# Fitting a nanobody to a Ruminococcus single-stranded DNA-binding protein

This site sets oily side chains among charged ones. A methionine, a tryptophan and a phenylalanine offer surface to bury, but arginine and acidic residues lie close by, and a strand presents backbone groups that need hydrogen-bond partners. A binder has to cover the greasy parts without stranding the polar ones.

The target is a single-stranded DNA-binding protein from Ruminococcus, and the binder is a nanobody with three recognition loops, CDR1 to CDR3. All structures here are models, and their effects on binding are computed estimates that no experiment has tested.

Target sequence: MLNKFMVTGRLTADPEIQTKGESRLCKFTIACDRPKRKGEENPETDFFNCTAWNRNADMIVDWFGKGDMVTLVGAVHINRFEKDGQKRSSTEVKVEEIHFNGGKKRENTAPTDSGYDNPYAGTEDDPLF

Starting nanobody: QVQLQESGGGLVQPGGSLRLSCAASGDDILILSAGWYRQAPGHQRELVAVKKGRKDAKYTESVKGRFTISRDNARKMVYLQMNSLKPEDTAVYYCNADLALDYVISEEEYDYWGQGTQVTVSS

Folding the sequences together gives this model.
């Protein structure tokens, strides 16, 4: 079945790699600004929780830091579980491809705080029903 | 078709310098990570230096402060600058790289090796 998601956004934090058995895992969040509406000072921002495995995990950690722009192709996975007797779900983007725009390395500047905190970090999605 | 080709090896006296070059052939490629390995007669191949993504390079202890790895994606080149060479540095040096083809990274991994270049340090 077709399940494809494509997004360009900026990392909200420096990514970290984890070892899970024989696999490597990187969980990270990207911020994607919506187009500004007339009169808006700041755009609305969507936050996407992403999971990369093995080579893709290595590449995220090796190439990107907080505030860096990345273009991803992946699949949306909805994980269902129970917590405190309630059925819950969480949505993640499983990274399949990482795309470079053939662009040059950005000039080295002191890392600036992107101003993006993921307001959903550490929270579970609302009950679906 | 992608190939790696080393150059710059040779004979040098102790205390001398050499710069090894590794050219990656191919269109629309990005060098994701690169490394230099060496193998002396009677020894196993050992890692000398590695550069992964935008992270700081890492070196085996015996070459720290003397060798510098660099990567130039505009020219599709990897370099190893070797200073203060010692007889113990005598070996065949191999370039190794992981490449993004068509500027895309996917789960499929391709690991490329050069044919090696001889470095000999003797008085």
């Amino acid at each position: 079945m077709l399940n494809k998601f494509m997004v360009t956004g900026r990392l909200t934090a420096d990514p970290e790699i984890q070892t899970k058995g024989e696999s490597r895992l990187c969980k990270f969040t990207i911020a994607c600004d919506r187009p500004k509406r007339k009169g808006e000072e700041n755009p609305e921002t969507d936050f996407f929780n992403c999971t990369a495995w093995n080579r893709n995990a290595d590449m995220i950690v090796d190439w990107f830091g907080k505030g860096d722009m990345v273009t991803l192709v992946g699949a949306v996975h909805i994980n269902r579980f129970e917590k405190d007797g309630q059925k819950r779900s969480s949505t993640e983007v499983k990274v399949e491809e990482i795309h470079f725009n053939g662009g040059k390395k950005r000039e080295n500047t002191a890392p600036t705080d992107s101003g993006y905190d993921n307001p959903y970090a550490g929270t579970e999605d609302d009950p679906l029903f | 078709q992608v190939q790696l080709q080393e150059s710059g090896g040779g004979l040098v006296q102790p205390g001398g310098s050499l710069r090894l070059s590794c050219a990656a052939s191919g269109d629309d490629i990005l060098i994701l990570s690169a490394g230099w390995y060496r193998q002396a007669p009677g020894h196993q191949r050992e890692l000398v230096a590695v550069k992964k993504g935008r992270k700081d390079a890492k070196y085996t202890e015996s070459v720290k402060g003397r060798f510098t790895i660099s990567r130039d994606n505009a020219r599709k080149m990897v370099y190893l600058q070797m200073n203060s060479l010692k007889p113990e540095d005598t070996a065949v040096y191999y370039c190794n790289a992981d490449l993004a083809l068509d500027y895309v990274i996917s789960e499929e991994e391709y690991d490329y090796w050069g044919q090696g270049t001889q470095v000999t340090v003797s008085s």

Numbering runs sequentially along each chain and follows no antibody scheme. Every substitution is in the binder. Each variant is built on the best design so far and is carried forward only if it outperforms it.

## CDR2 and the CDR3 strand

Problem: What happens with G53I/S106A/E107D, which alters CDR2 and CDR3 together?

Solution: It scores far below the starting design. Originally, binder Gly53 grazes target Asp62 and Trp63, while binder Ser106 and Glu107 hydrogen-bond to target Arg55 and Asn56, respectively. The variant has no reliable pose, so its contacts are unknown and no single substitution can be blamed.

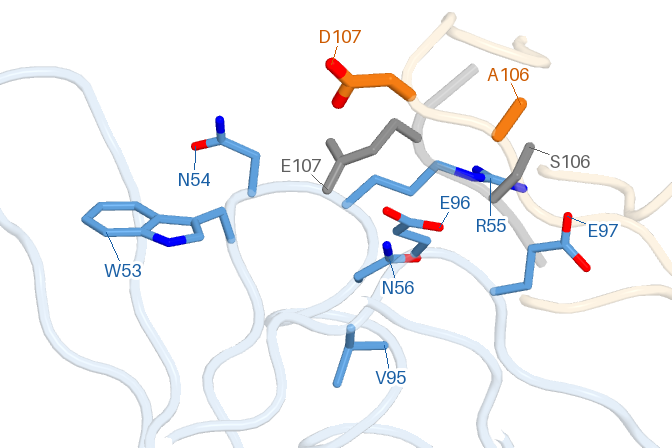
S106A and E107D near target Arg55 and Asn56, with old side chains in gray, new ones in orange and target residues in blue. In every panel, a dashed line is a polar contact in that particular model; the text goes by what most predictions agree on, which may be fewer bonds.

Problem: Does an extra carbon in CDR3, V104I, make a difference?

Solution: The variant scores level with the starting design. Isoleucine rests against target Glu97 and His99 just as valine does, so the added carbon seems to find nothing new to cover.

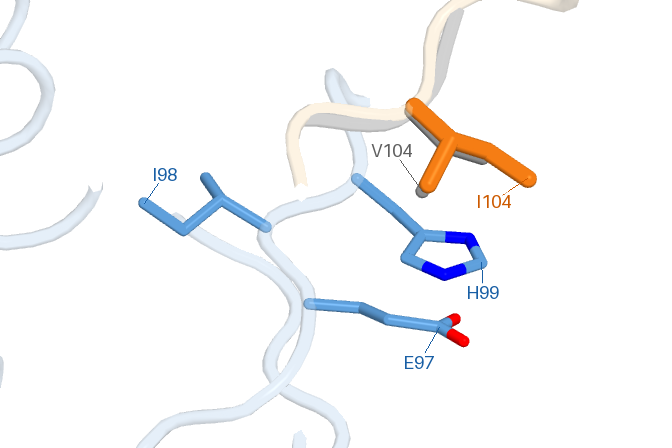
V104I beside target Glu97, Ile98 and His99.

Problem: How does G53Q fare in CDR2?

Solution: It underperforms in silico. Glycine only brushes target Asp62 and Trp63, and with glutamine the complex cannot be placed with confidence. There may be too little room for a side chain, or the loop may need glycine's flexible backbone.

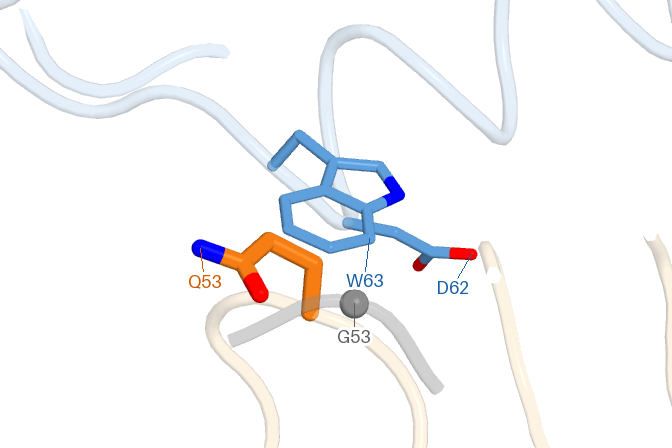
G53Q near target Asp62 and Trp63.

Problem: What does removing a carbon in CDR3, I105V, do?

Solution: It is predicted to improve binding and is carried forward. Valine keeps isoleucine's packing against target Met59, Ile98 and Phe100, along with the backbone-to-backbone hydrogen bond to Ile98. It also touches target Arg55, which gains a backbone hydrogen bond from binder Leu99. The shorter side chain may let the loop settle more comfortably.

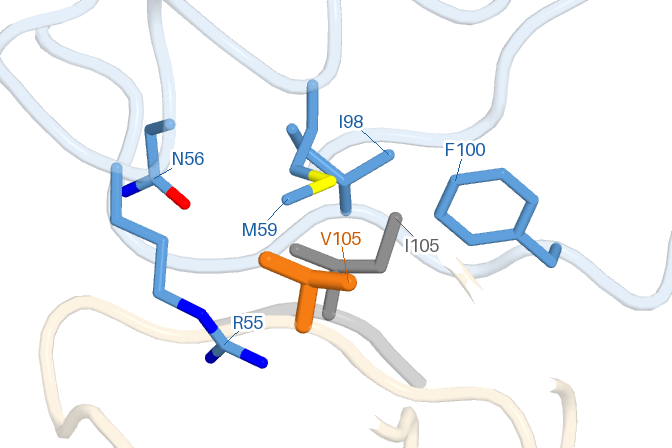
I105V among target Arg55, Met59, Ile98 and Phe100.

Problem: What about a ring at the next position, S106H?

Solution: Predicted binding is essentially unchanged. Histidine retains serine's backbone hydrogen bond to target Arg55 and adds packing against target Glu97. Elsewhere, binder Glu109 forms a salt bridge with target Arg24 but also approaches the like charge of target Asp58, and these effects may cancel.

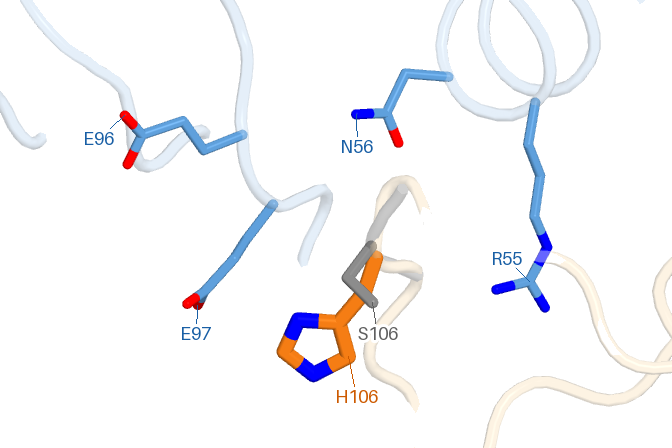
S106H near target Arg55 and Glu97.

## CDR1 and the surroundings of target Arg55

Problem: How does the shorter side chain of L32V suit CDR1?

Solution: The variant outperforms in silico and becomes the best design so far. Leucine lies against target Met59, Trp63 and Phe100. Valine gives up Phe100, keeps the others and gains a backbone hydrogen bond to Trp63, while binder Glu109 pairs with target Arg24. A compact side chain plausibly seats better on this hydrophobic patch.

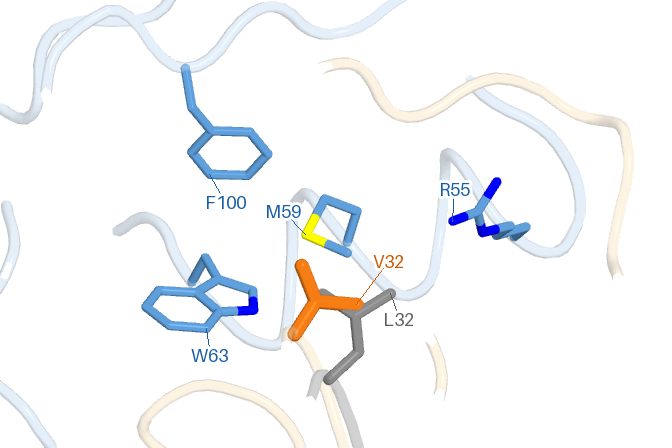
L32V beside target Met59, Trp63 and Phe100.

Problem: What comes of S33E/L99F/E109K, spanning CDR1 and CDR3?

Solution: It scores above the best design so far, and all three substitutions are kept. Binder Ser33 skims target Asp62, whereas Glu33 has no steady partner. Binder Phe99 preserves the backbone hydrogen bond to target Arg55, and Lys109 still leans on Arg55 but loses the salt bridge to target Arg24.

The pose shifts, also costing binder Val32 its hydrogen bond to target Trp63 and binder Lys55 its salt bridge to target Asp62. These contacts do not explain the gain, and no one substitution can be credited.

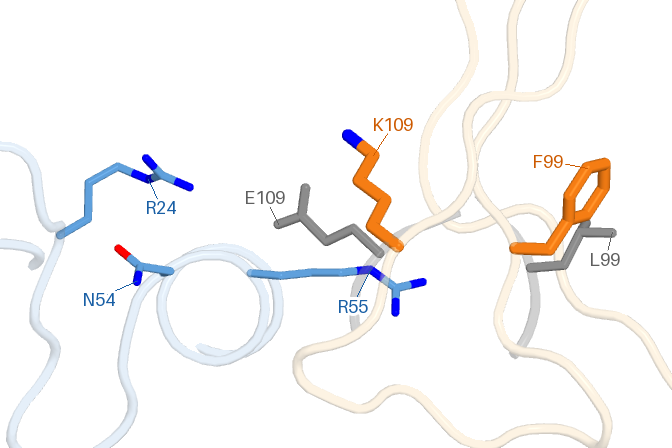
L99F and E109K with target Arg24, Asn54 and Arg55.

Problem: Is the longer acid of D98E equivalent to the shorter one in CDR3?

Solution: The substitution is predicted to impair binding. Binder Asp98 forms a salt bridge with target Arg55, but glutamate only grazes Arg55 and Met59. New packing between binder Glu107 and target Asn56 does not compensate. The charge is the same, so the extra methylene probably carries the carboxylate out of position.

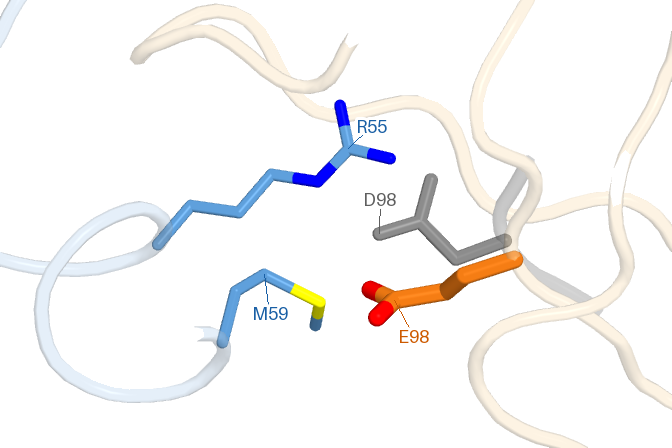
D98E near target Arg55 and Met59.

## CDR2 and the target's helical face

Problem: How does the design respond to K51H/R54K/E107P?

Solution: It underperforms in silico by a wide margin, and the pose moves. Binder Lys51 has no lasting contact, and histidine merely brushes target Tyr120. Binder Lys54 keeps arginine's backbone bond to target Asp62 and its packing on Trp63. Binder Pro107 skims less of the target than glutamate does. Proline's rigidity could distort CDR3, but this variant cannot isolate that effect.

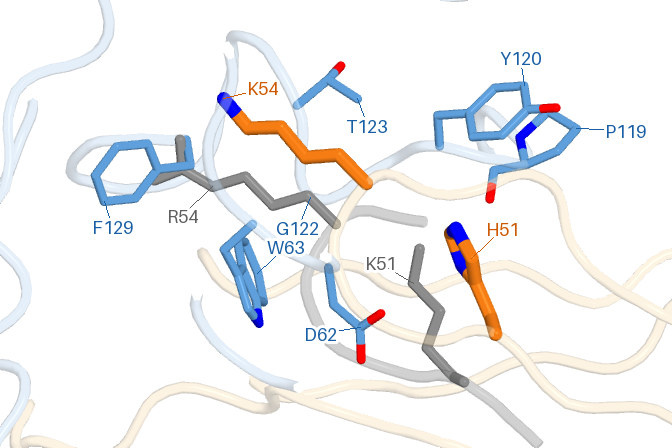
K51H and R54K with target Asp62, Trp63 and Tyr120.

Problem: What follows from V32L/G53D/E107L, with a substitution in each loop?

Solution: The variant falls far below the best design so far in score and yields no dependable pose. It replaces binder Val32, which sits on target Met59 and Trp63, and the lightly touching Gly53 and Glu107. Crowding at 32 or 53 is plausible, though the causes cannot be separated.

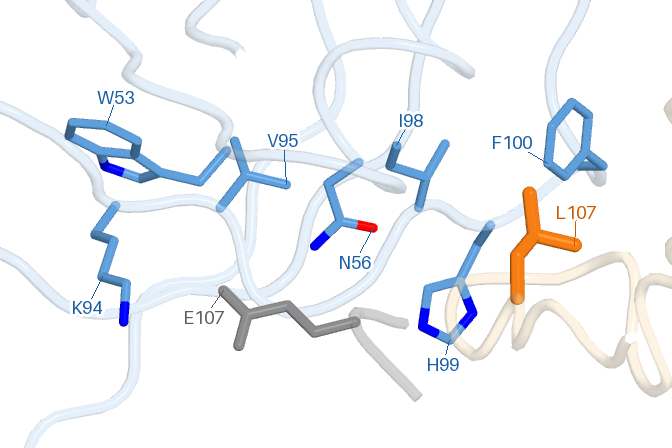
E107L with target Trp53, Asn56, Lys94 and Val95.

Problem: What does removing a CDR2 charge with R54L do?

Solution: The two designs perform about equally in silico. Like arginine and lysine, leucine packs against target Trp63 and keeps the backbone-to-backbone bond with target Asp62. The position appears to work through its main chain and hydrocarbon portion, with little need for charge.

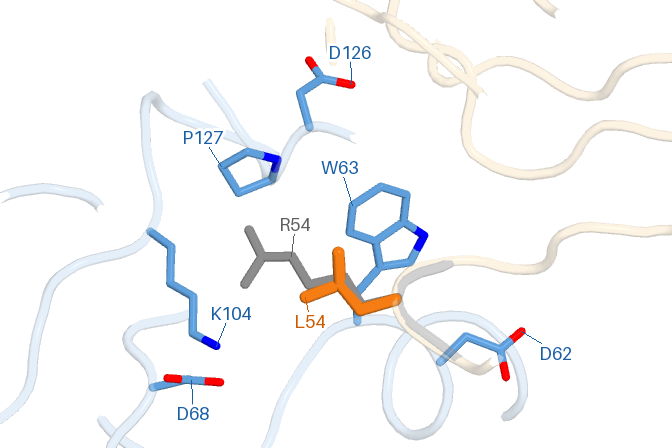
R54L beside target Asp62 and Trp63.

Problem: How do the larger side chains of G53V/V105Y/E108W fare?

Solution: They are predicted to impair binding severely, and no credible pose emerges. Beforehand, binder Val105 nestles among target Arg55, Met59 and Phe100, binder Glu108 makes a backbone hydrogen bond to Arg55, and binder Gly53 lies near target Trp63. Added bulk could disturb any of these places.

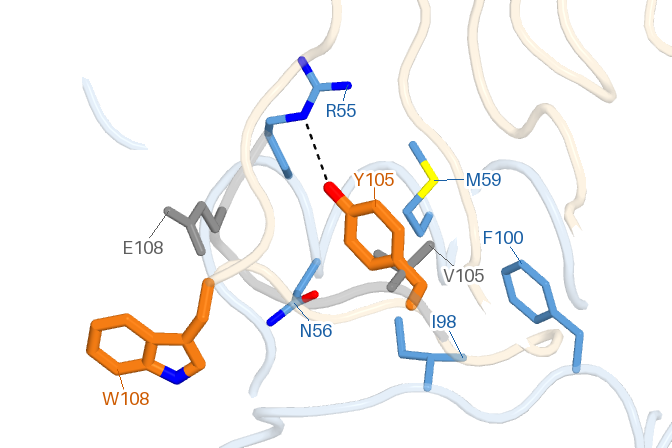
V105Y and E108W with target Arg55, Met59, Ile98 and Phe100.

Problem: What is the effect of a small polar side chain in CDR2, G53T?

Solution: The variant scores far below the best design so far. Threonine packs against target Trp63, which glycine only brushes, but the binder's framework residue Arg71 loses its own contact with that ring. Arg71 pairs with target Asp125 instead, and binder Arg54 and Glu107 gain packing on target Asp62 and Asn56, respectively. As with glutamine, a side chain here seems to disrupt the local fit.

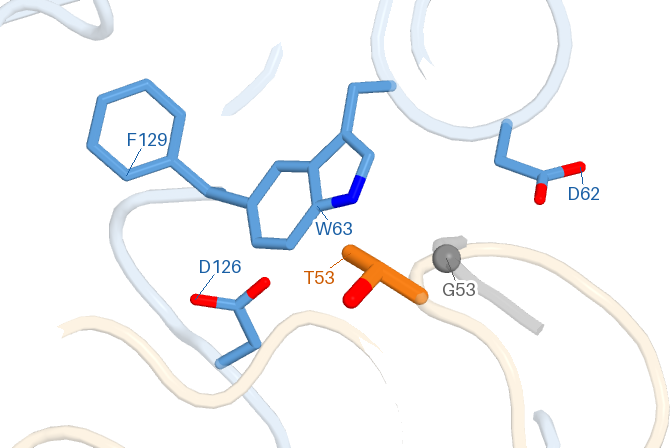
G53T near target Asp62 and Trp63.

## The hydrophobic patch and the strand edge

Problem: What does restoring isoleucine, V105I, do in the present background?

Solution: It underperforms in silico. Both residues touch target Arg55, Met59 and Phe100 and bond to the backbone of target Ile98, and isoleucine additionally packs against Ile98. The contacts alone do not explain the loss, but valine now leads in two backgrounds, suggesting a tight space.

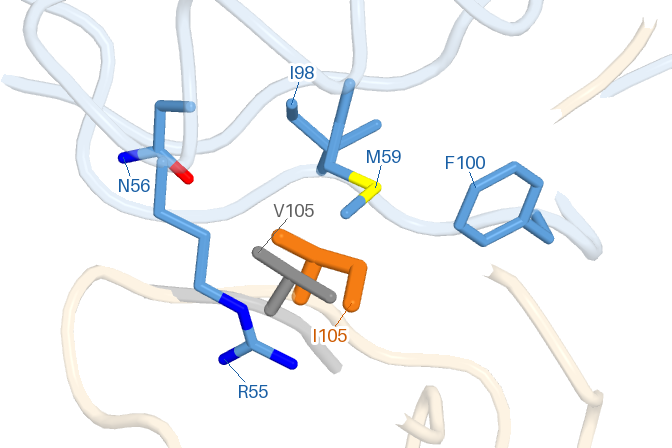
V105I among target Arg55, Met59, Ile98 and Phe100.

Problem: How does trimming CDR1 with L30V turn out?

Solution: It is predicted to impair binding. Leucine packs against target Phe100, which valine scarcely reaches. The pose shifts and binder Tyr103 picks up contact with that ring, without making up the difference. Leucine's length seems to be needed here.

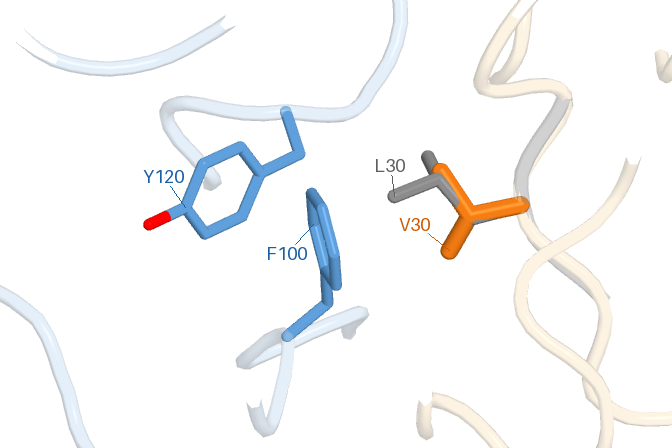
L30V with target Phe100 and Tyr120.

Problem: What happens when V32L is made alone?

Solution: It scores far below the best design so far. Leucine adds target Phe100 to valine's contacts with Met59 and Trp63, but the pose changes and binder Ala100 loses its packing on Phe100. The longer side chain may compete with its neighbor for that surface.

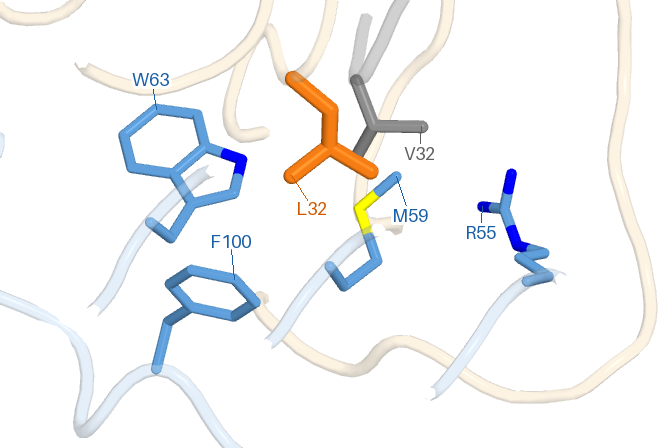
V32L beside target Met59, Trp63 and Phe100.

Problem: How does Y103N/E108Q/K109D play out in CDR3?

Solution: The variant underperforms in silico. Binder Asn103 keeps the backbone bond to target Phe100 and packs against it, but loses tyrosine's contact with target Phe129. Binder Gln108 and Asp109 maintain the existing contacts with target Arg55, and binder Arg54 newly touches target Pro127. The lost aromatic packing is a possible cause, though it is not isolated.

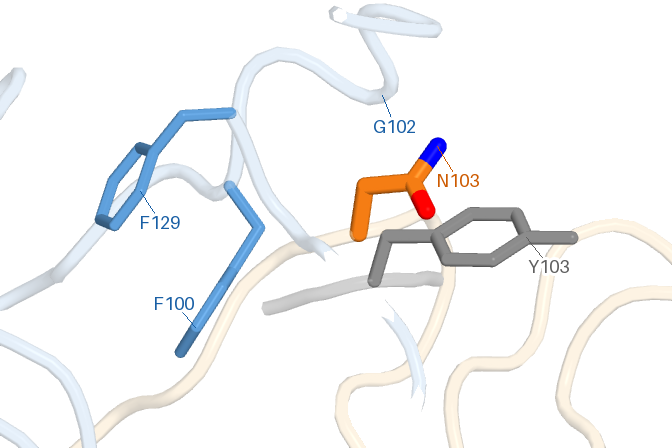
Y103N near target Phe100 and Phe129.

Problem: What does placing a charge in CDR3 with V104E do?

Solution: It is predicted to impair binding greatly. Binder Val104 rests on target Glu97 and His99, while the glutamate variant has no trustworthy pose. Repulsion from Glu97 is a likely reason. Glutamate also favors strand geometry less than valine or the tolerated isoleucine.

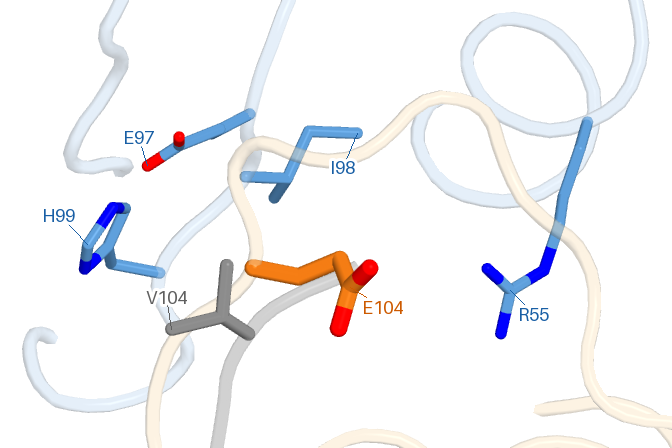
V104E near target Glu97 and His99.

## The interface as a whole

The best design overall carries L32V/S33E/L99F/I105V/E109K. It scores far above the starting nanobody, although its predicted interface is only moderately confident.

Final nanobody: QVQLQESGGGLVQPGGSLRLSCAASGDDILIVEAGWYRQAPGHQRELVAVKKGRKDAKYTESVKGRFTISRDNARKMVYLQMNSLKPEDTAVYYCNADFALDYVVSEEKYDYWGQGTQVTVSS

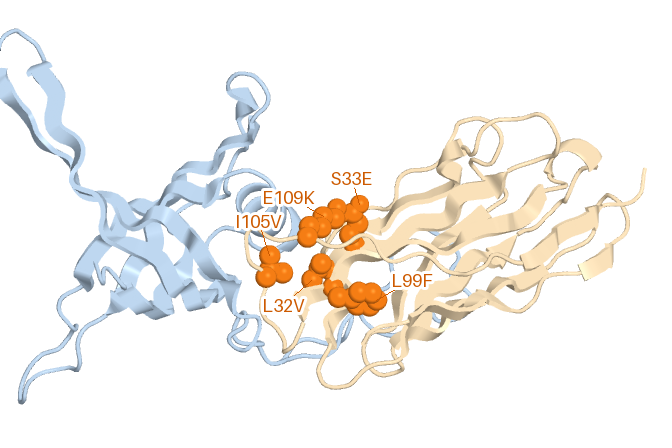
The whole final complex, with the target in pale blue, the binder in pale orange and side chains that differ from the start as orange spheres.

The predictions favor hydrophobic side chains of closely matched size over target Met59, Trp63 and Phe100. That means compact valines at binder positions 32 and 105 and the longer leucine at 30. Along the target's strand, binder Tyr103 and Val105 pair their backbones with target Phe100 and Ile98, and position 104 between them suits valine or isoleucine.

At target Arg55, the models prefer the short acid Asp98 in the binder, supported by backbone hydrogen bonds from positions 99, 106 and 108. Beside target Asp62 and Trp63, they prefer glycine at binder position 53, with Arg71 resting on the tryptophan. Binder position 54 accepts arginine or leucine, and 106 accepts serine or histidine.

The predictions argue against a side chain at 53, extra length at 32, 98 or 105, a shorter residue at 30, and an acid at 104 next to target Glu97. Across this site, they favor a good fit over additional contact.